A phenylalanine sits on a strand of the target, a PqqD family protein from unclassified Bacteroidota, within a site that takes in both strands and helices. The binder facing it is a nanobody of 122 residues. All structures and binding effects here are computational predictions, with no experimental measurement behind them.

Target sequence: MDKKYVRKKELLSSRMDNEIVMMHPESGKYFALNPVASRIWDLLETPHNLNELIEKLLKEFDVSEETCCKEVSAFLKEMSEKKLVVISEQG

Starting nanobody: QVQLQESGGGLVQAGGSLRLSCAASGRTYRLNLMGWFRQAPGKEREFVAAVFWRSGSTYNADSVKGRFTISRDNAKNTVSLQMNSLKPEDTAVYYCAASSKMFTDLDNFQYWGQGTQVTVSS

A model of the two together, with the target as the first chain:
Amino acid sequence: MDKKYVRKKELLSSRMDNEIVMMHPESGKYFALNPVASRIWDLLETPHNLNELIEKLLKEFDVSEETCCKEVSAFLKEMSEKKLVVISEQG
Amino acid sequence: QVQLQESGGGLVQAGGSLRLSCAASGRTYRLNLMGWFRQAPGKEREFVAAVFWRSGSTYNADSVKGRFTISRDNAKNTVSLQMNSLKPEDTAVYYCAASSKMFTDLDNFQYWGQGTQVTVSS
């Protein structure tokens, strides 16, 4: 709930319209972000908690709140595991 | 919930061309990304090319840039891989793959076809 997410800066990436392909800096492997994921990546240039991300995404995309919460949570977990997003917790 | 069927593999001489096709069926309206992988005997499966399903933007691995072109046909729910200037090193089983995920590791897609053999002879 109070957990804030922020992305790593300065990754090698290619932008197409609303999509991104990036290279992981440690492994050299590539991954692709769809339009929703690309928007989250841009928002995470500054710290955001989950609720802030969901609120912004619901205004911009035609998606249910339940689906948005599930998919954004899964995305953030995966990006954190790959060390592309870091977590800042306040006690 | 997505089924993939490849076609177009076969035997071709070095320097030749071949076109692979992959038909997608099922819940295709949720697809974000489709692509091609290949696996040569004794080697790990490697990424070849991908296309973003809705925008049509493409991305090719360095090893095939300038020789292979991925394209999609939304009306037929298919993706194709045009392979030109083929080399014996391109011999592999080629797999169609698809993903509905927001984030897709280009080494591990969500849905896979059964593969089609491409053999390039000297």
């Amino acid at each position: 709930m109070d957990k804030k997410y922020v992305r790593k800066k300065e990754l090698l990436s290619s932008r197409m319209d609303n999509e991104i392909v990036m290279m992981h800096p440690e492994s050299g492997k590539y991954f692709a972000l769809n339009p929703v994921a690309s928007r989250i990546w841009d928002l995470l240039e500054t710290p955001h908690n989950l609720n802030e991300l969901i609120e912004k995404l619901l205004k911009e995309f035609d998606v249910s709140e339940e689906t948005c919460c599930k998919e954004v949570s899964a995305f953030l977990k995966e990006m954190s595991e790959k060390k592309l997003v870091v977590i800042s917790e306040q006690g | 919930q997505v089924q993939l069927q490849e076609s177009g593999g076969g035997l071709v001489q070095a320097g030749g061309s071949l076109r692979l096709s992959c038909a997608a069926s099922g819940r295709t309206y949720r697809l974000n990304l489709m692509g091609w992988f290949r696996q040569a005997p004794g080697k790990e499966r490697e990424f070849v090319a991908a296309v973003f399903w809705r925008s049509g933007s493409t991305y090719n691995a360095d090893s095939v840039k300038g020789r292979f072109t991925i394209s999609r046909d939304n009306a037929k729910n298919t993706v194709s891989l045009q392979m030109n200037s083929l080399k014996p090193e391109d011999t592999a089983v080629y797999y169609c793959a698809a993903s509905s995920k927001m984030f897709t590791d280009l080494d591990n897609f969500q849905y896979w076809g059964q593969g089609t053999q491409v053999t390039v002879s000297s």

Residues are numbered sequentially along each chain, without an antibody numbering scheme. The nanobody's CDR3 loop forms backbone hydrogen bonds with target Y30, A32 and N34, lies over that phenylalanine, F31, and reaches the helical residues F75 and E78. CDR2 covers target M16, E19 and V21, while CDR1 touches target N34.

Every mutation is in the nanobody. Each variant is made from the template, the best design so far, and replaces it only if predicted to bind better.

Q: If T104→A were the only difference from the template, would predicted binding remain the same?

A: No, it would decrease. This CDR3 position keeps its backbone hydrogen bond to target A32, so the contacts do not explain the drop. Threonine's branched side chain may help hold the loop in an extended shape.

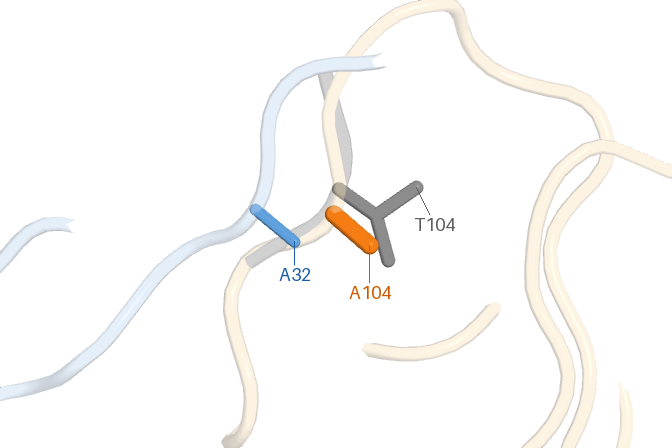
T104→A beside target A32, with the old side chain in gray, the new one in orange and target residues in blue. Each close-up shows one of several predicted models, with close polar atoms joined by dashes; the text counts only contacts that most of the models share.

Q: Is S55→N predicted to be harmful or helpful to the complex?

A: Harmful. In CDR2, serine donates a hydrogen bond to target E19, whereas asparagine only grazes the stretch from M16 to E19. Nanobody Y59 gains contact with target M16, but this apparently cannot replace a well-placed hydroxyl.

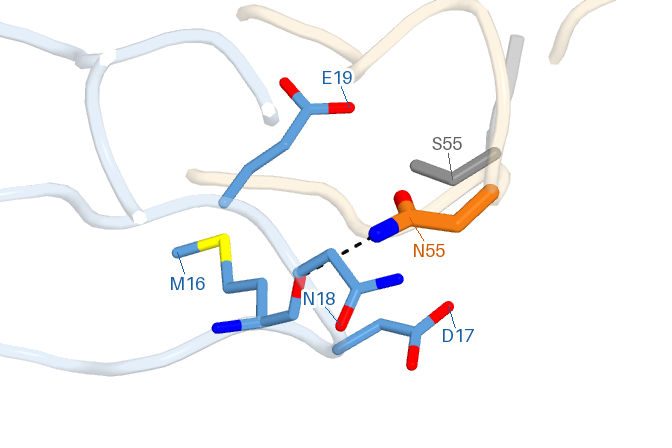
S55→N with target M16, D17, N18 and E19.

Q: Might the L106→I variant be expected to bind more poorly?

A: Yes, poorer binding is expected. Both CDR3 side chains rest against target Y30 and F31, and the backbone bond to Y30 survives. Elsewhere, nanobody D105 gains contact with F31, but F52 loses target M16 and D107 loses its salt bridge to target K29. Branching nearer the backbone may shift the loop.

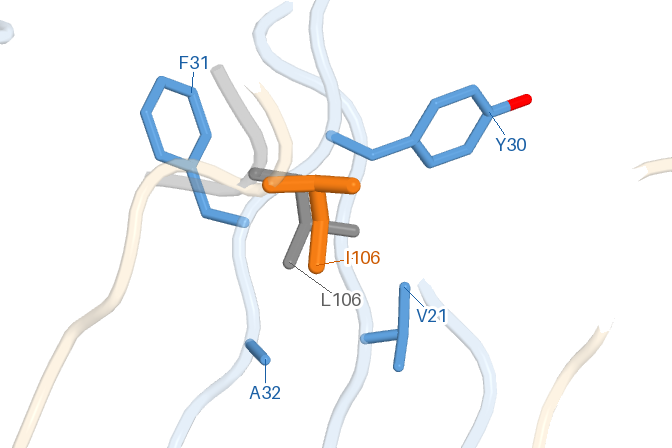
L106→I with target V21, Y30, F31 and A32.

Q: What does D105→N do to the modelled strength of the complex?

A: It weakens it. Either residue only brushes target Y30, F31 and K82. Nanobody S57 gains a hydrogen bond to target E19, but K101 loses its salt bridge to target E78 and M102 leaves target F75. The negative charge may help position CDR3 near K82.

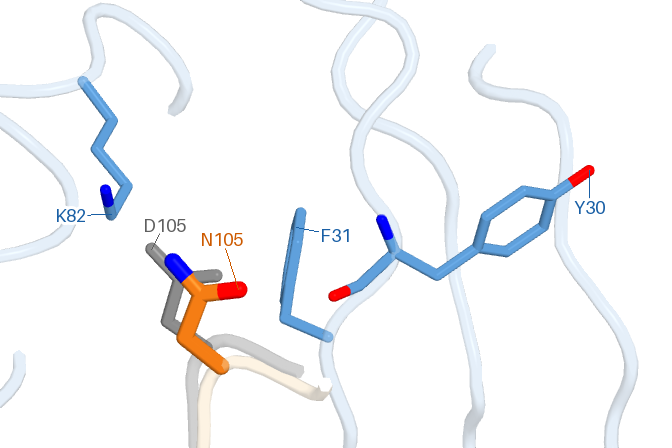
D105→N with target Y30, F31 and K82.

Q: With F52→L as the only change, would predicted binding hold steady?

A: No, it would fall. The CDR2 phenylalanine spans target M16, E19, V21 and A32, while leucine retains only E19. Nanobody S55 also trades its hydrogen bond to E19 for contact with target D17. Leucine probably lacks the breadth to cover this largely nonpolar patch.

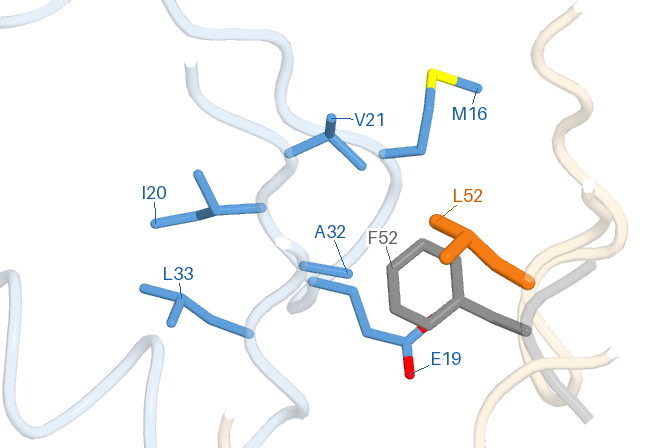
F52→L with target M16, E19, V21 and A32 among the surrounding residues.

Q: Are K101→R and T104→I together harmful or helpful in the model?

A: Harmful. Arginine preserves the salt bridge to target E78, and isoleucine preserves the backbone bond to target A32. These unchanged CDR3 contacts offer no explanation, and this variant alone cannot assign the loss to either mutation.

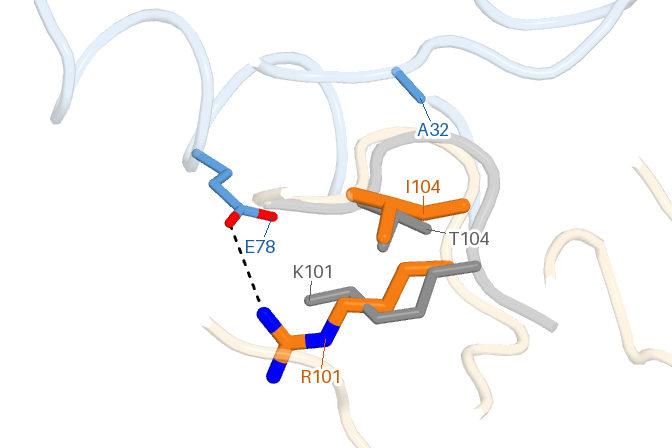
K101→R and T104→I with target A32 and E78.

Q: Should we expect poorer binding from F52→R combined with T104→W?

A: Yes, far poorer binding is expected. The complex has no reliable predicted arrangement, so new contacts cannot be read. A charge replaces the ring over target M16, V21 and A32, and a bulky group arrives beside the backbone pairing with A32. Either could be disruptive.

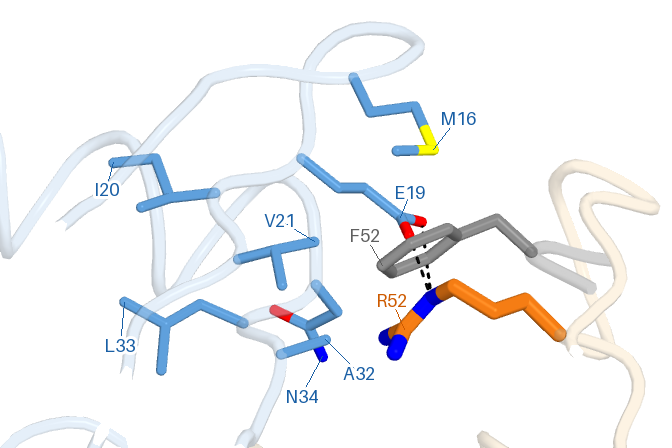
F52→R with nearby target residues including M16, E19, V21 and A32.

Q: How does F103→I affect the computed strength of the complex?

A: It strengthens it, and this variant becomes the template. The CDR3 phenylalanine touches target F31, L33, F75, E78, M79 and K82, while isoleucine keeps only the helical F75, E78 and M79. Wider contact need not mean better fit: the rigid ring may sit awkwardly between strand and helix.

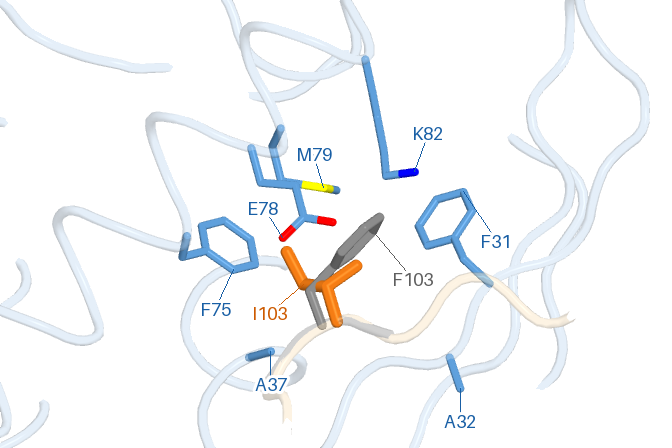
F103→I with target F31, F75, E78, M79 and K82 among its neighbours.

Q: If I103→K were the sole difference, would predicted binding stay the same?

A: Yes, about the same, so I103 stays. Lysine keeps isoleucine's contacts, reaches target F31 and L33, and forms a salt bridge with target E78. It also brings its positive charge close to target K82, and that repulsion may cancel the gains.

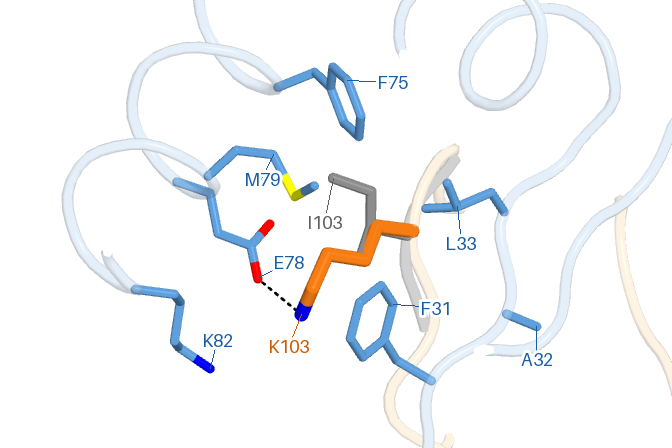
I103→K with target residues including F31, L33, F75, E78, M79 and K82.

Q: Is N32→R predicted to hurt or help the complex?

A: Neither; it is roughly neutral and is not kept. This CDR1 position gives up contact with target N34 and forms a salt bridge with target E71. The exchange looks even, perhaps because surface charges are already well satisfied by water.

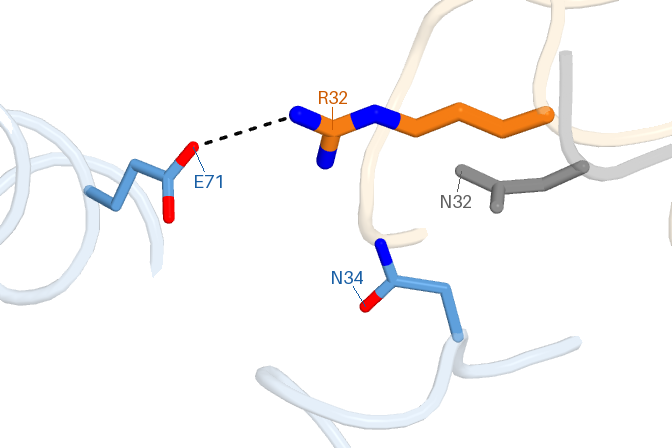
N32→R with target N34 and E71.

Q: Might a variant with F52→G and D105→K be expected to bind more poorly?

A: Yes, much poorer binding is expected, and the model finds no dependable placement. Glycine removes the ring covering target M16, V21 and A32. In the current template, nanobody D105 forms a salt bridge with target K82, which lysine would be likely to repel. The two effects cannot be separated.

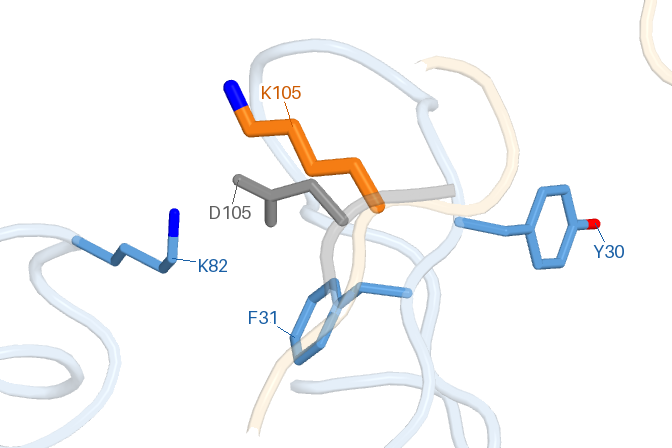
D105→K with target Y30, F31 and K82.

Q: What does S57→N do to the predicted strength of the complex?

A: It strengthens it, and N57 joins the template. Serine merely rests against target M16. Asparagine keeps that contact and adds hydrogen bonds to the M16 backbone and to target D17 and E19. Its longer amide side chain seems well suited to the acidic rim facing CDR2.

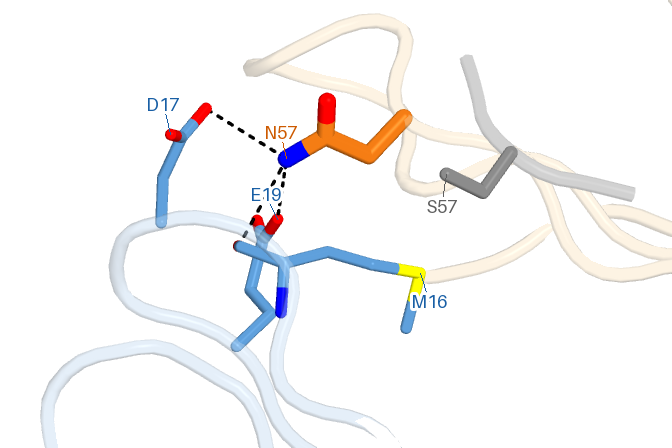
S57→N with target M16, D17 and E19.

Q: If K101→R were made alone, would computed binding remain the same?

A: Yes, roughly, and K101 stays. Lysine's salt bridge to target E78 disappears, and arginine finds no lasting partner, so the bridge appears dispensable. This casts suspicion on T104→I in the earlier pair, although the template has since changed.

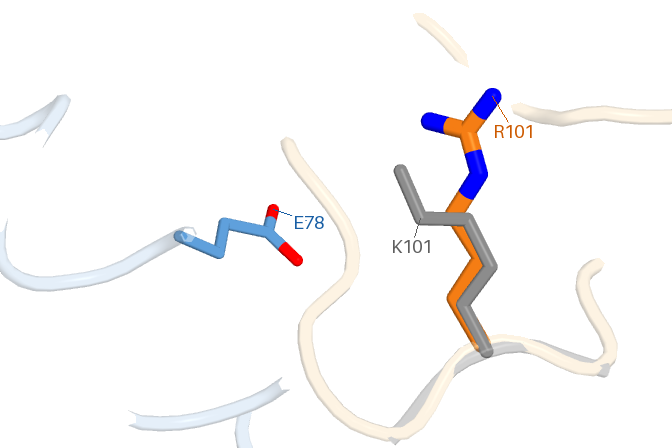
K101→R with target E78.

Q: Does the model find F52→K with I103→R harmful or helpful?

A: Very harmful. Lysine gains a salt bridge to target E19 and a hydrogen bond to the target L33 backbone, but abandons M16, V21 and A32. Arginine pairs with target E78 yet sits close to the like-charged K82. Nanobody R30 gains a bridge to target E71, while N57 loses its bond to E19 and K101 its bridge to E78. The new ion pairs apparently cannot repay the losses, though neither mutation is isolated.

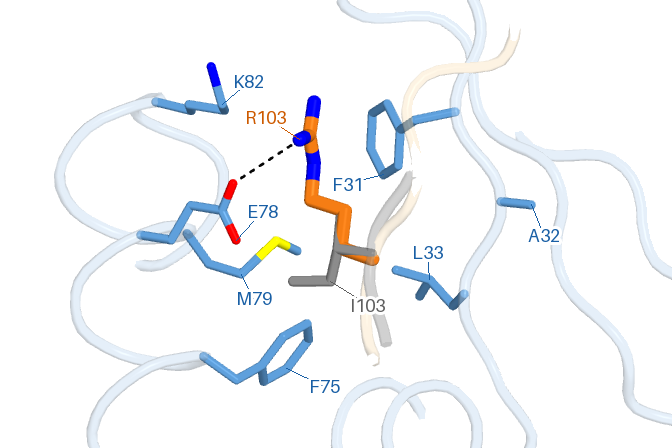
I103→R with target residues including F31, L33, F75, E78 and K82.

Q: Would N32→E together with M34→A be expected to bind more poorly?

A: No; it should bind better by this prediction, and both CDR1 mutations enter the template. Glutamate keeps the contact with target N34 and adds a hydrogen bond to it, while nanobody Y59 gains contact with target S14. Nanobody position 34 has no stable target contact before or after, but could act through loop shape, so the credit belongs to the pair.

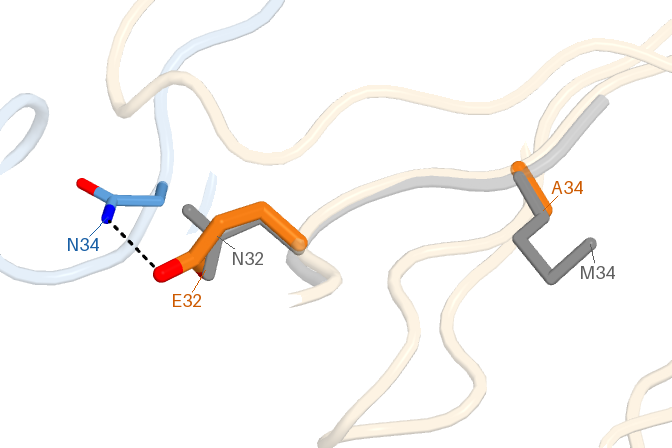
N32→E and M34→A with target N34.

Q: What does D107→E do to the modelled strength of the complex?

A: Nothing notable, so D107 stays. Both acids form a salt bridge from CDR3 to target K29. The longer glutamate also leans against K29, while nanobody K101 loses its bridge to target E78. Charge may matter more than length here.

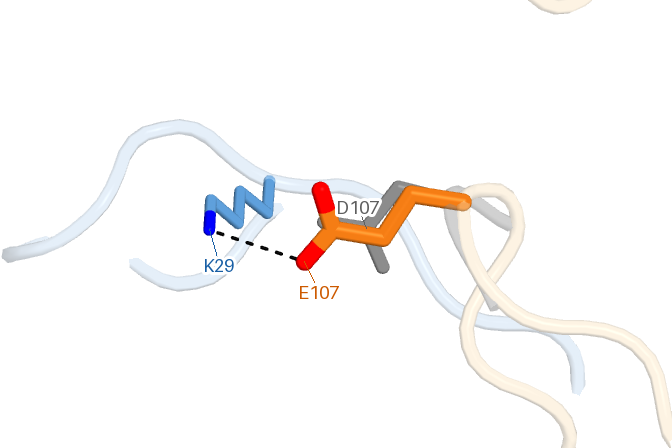
D107→E with target K29.

Q: If F52→W and Y59→H were the only differences, would predicted binding be unchanged?

A: No, it would decrease. Tryptophan holds target E19, V21 and A32 and bonds to the target L33 backbone, but loses M16. Histidine keeps target V21 but loses S14 and Y30. Although nanobody I103 gains contact with target F31, thinner coverage by CDR2 plausibly dominates, and either mutation could be responsible.

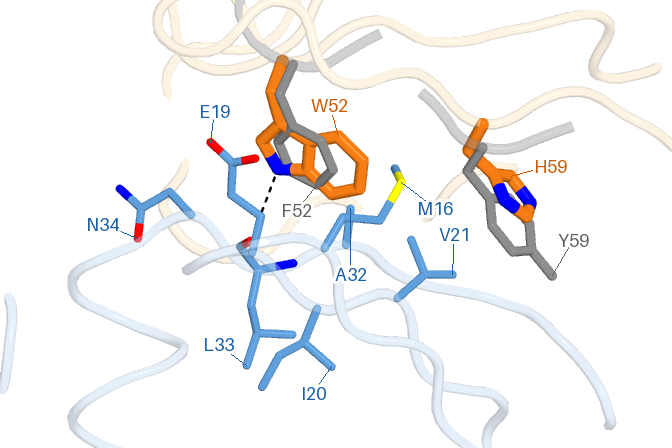
F52→W and Y59→H with target residues including M16, E19, V21, A32 and L33.

Q: Is L106→G harmful or helpful to the predicted complex?

A: Harmful. Glycine loses the backbone bond to target Y30 and the contact with F31, leaving only a faint touch on Y30. The interface rearranges: nanobody L33 and Y59 meet target A32, nanobody F47 meets target Y30, and Y59 leaves target S14. Taken with the isoleucine result, this suggests that leucine's particular shape seats the loop.

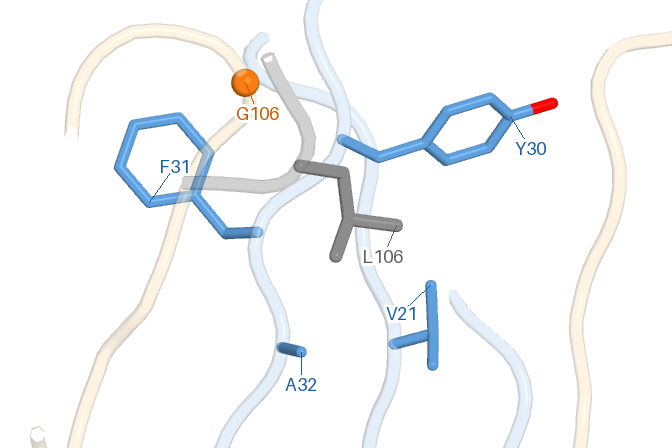
L106→G with target V21, Y30, F31 and A32.

Q: Might the variant carrying E32→S and D105→F be expected to bind more poorly?

A: Yes, far poorer binding is expected. Serine loses the hydrogen bond to target N34. Phenylalanine lies against target F31 and K82 but forfeits the K82 salt bridge. Despite small gains elsewhere, nanobody L106 loses target F31 and Y59 loses target S14. The ring may crowd out the leucine, but the mutations share the blame.

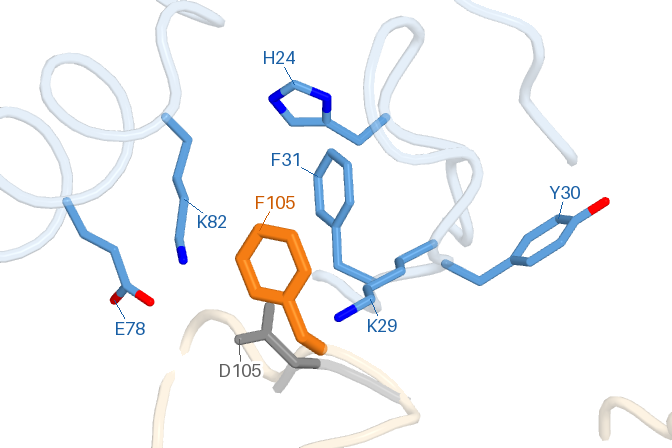
D105→F with target residues including K29, Y30, F31, E78 and K82.

The best design overall carries N32→E, M34→A, S57→N and F103→I. It is predicted to bind far better than the starting nanobody, with a confidently modelled interface.

Final nanobody: QVQLQESGGGLVQAGGSLRLSCAASGRTYRLELAGWFRQAPGKEREFVAAVFWRSGNTYNADSVKGRFTISRDNAKNTVSLQMNSLKPEDTAVYYCAASSKMITDLDNFQYWGQGTQVTVSS

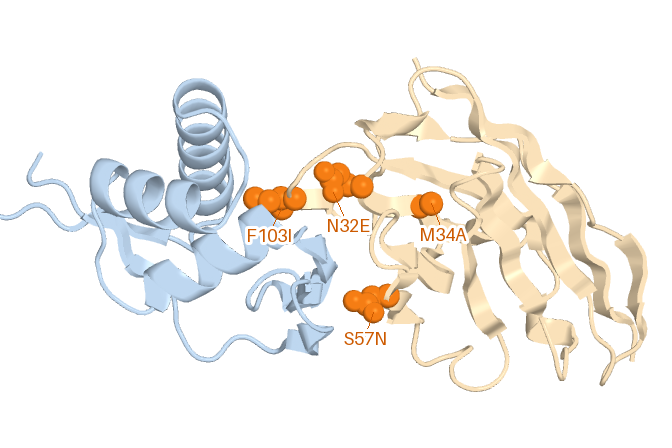
The whole final complex, with the target in pale blue, the nanobody in pale orange and side chains that differ from the start as orange spheres.

For this target, the predictions favor a CDR3 whose positions 102, 104 and 106 pair through their backbone with target N34, A32 and Y30. M102 lies against target V36, A37 and E71, though it is never varied. Threonine is preferred at 104, and leucine at 106 against target Y30 and F31. Position 103 does better with isoleucine than phenylalanine against target F75, E78 and M79, and tolerates lysine. Aspartate suits 105 near target K82, and either acid serves at 107 opposite target K29.

In CDR2, the predictions favor phenylalanine at 52 over target M16, V21 and A32, with Y59 alongside. The acidic rim is best met by neutral hydrogen-bond donors: serine at 55 for target E19, and asparagine at 57 for D17 and E19. In CDR1, glutamate at 32 facing target N34 is favored in combination with alanine at nanobody position 34.

The predictions argue against replacing F52, T104, D105 or L106, since every variant that does so fares worse, albeit often with a second mutation. They also discourage chasing extra salt bridges or broader contact for their own sake, especially at the cost of the nonpolar fit over the target's strands.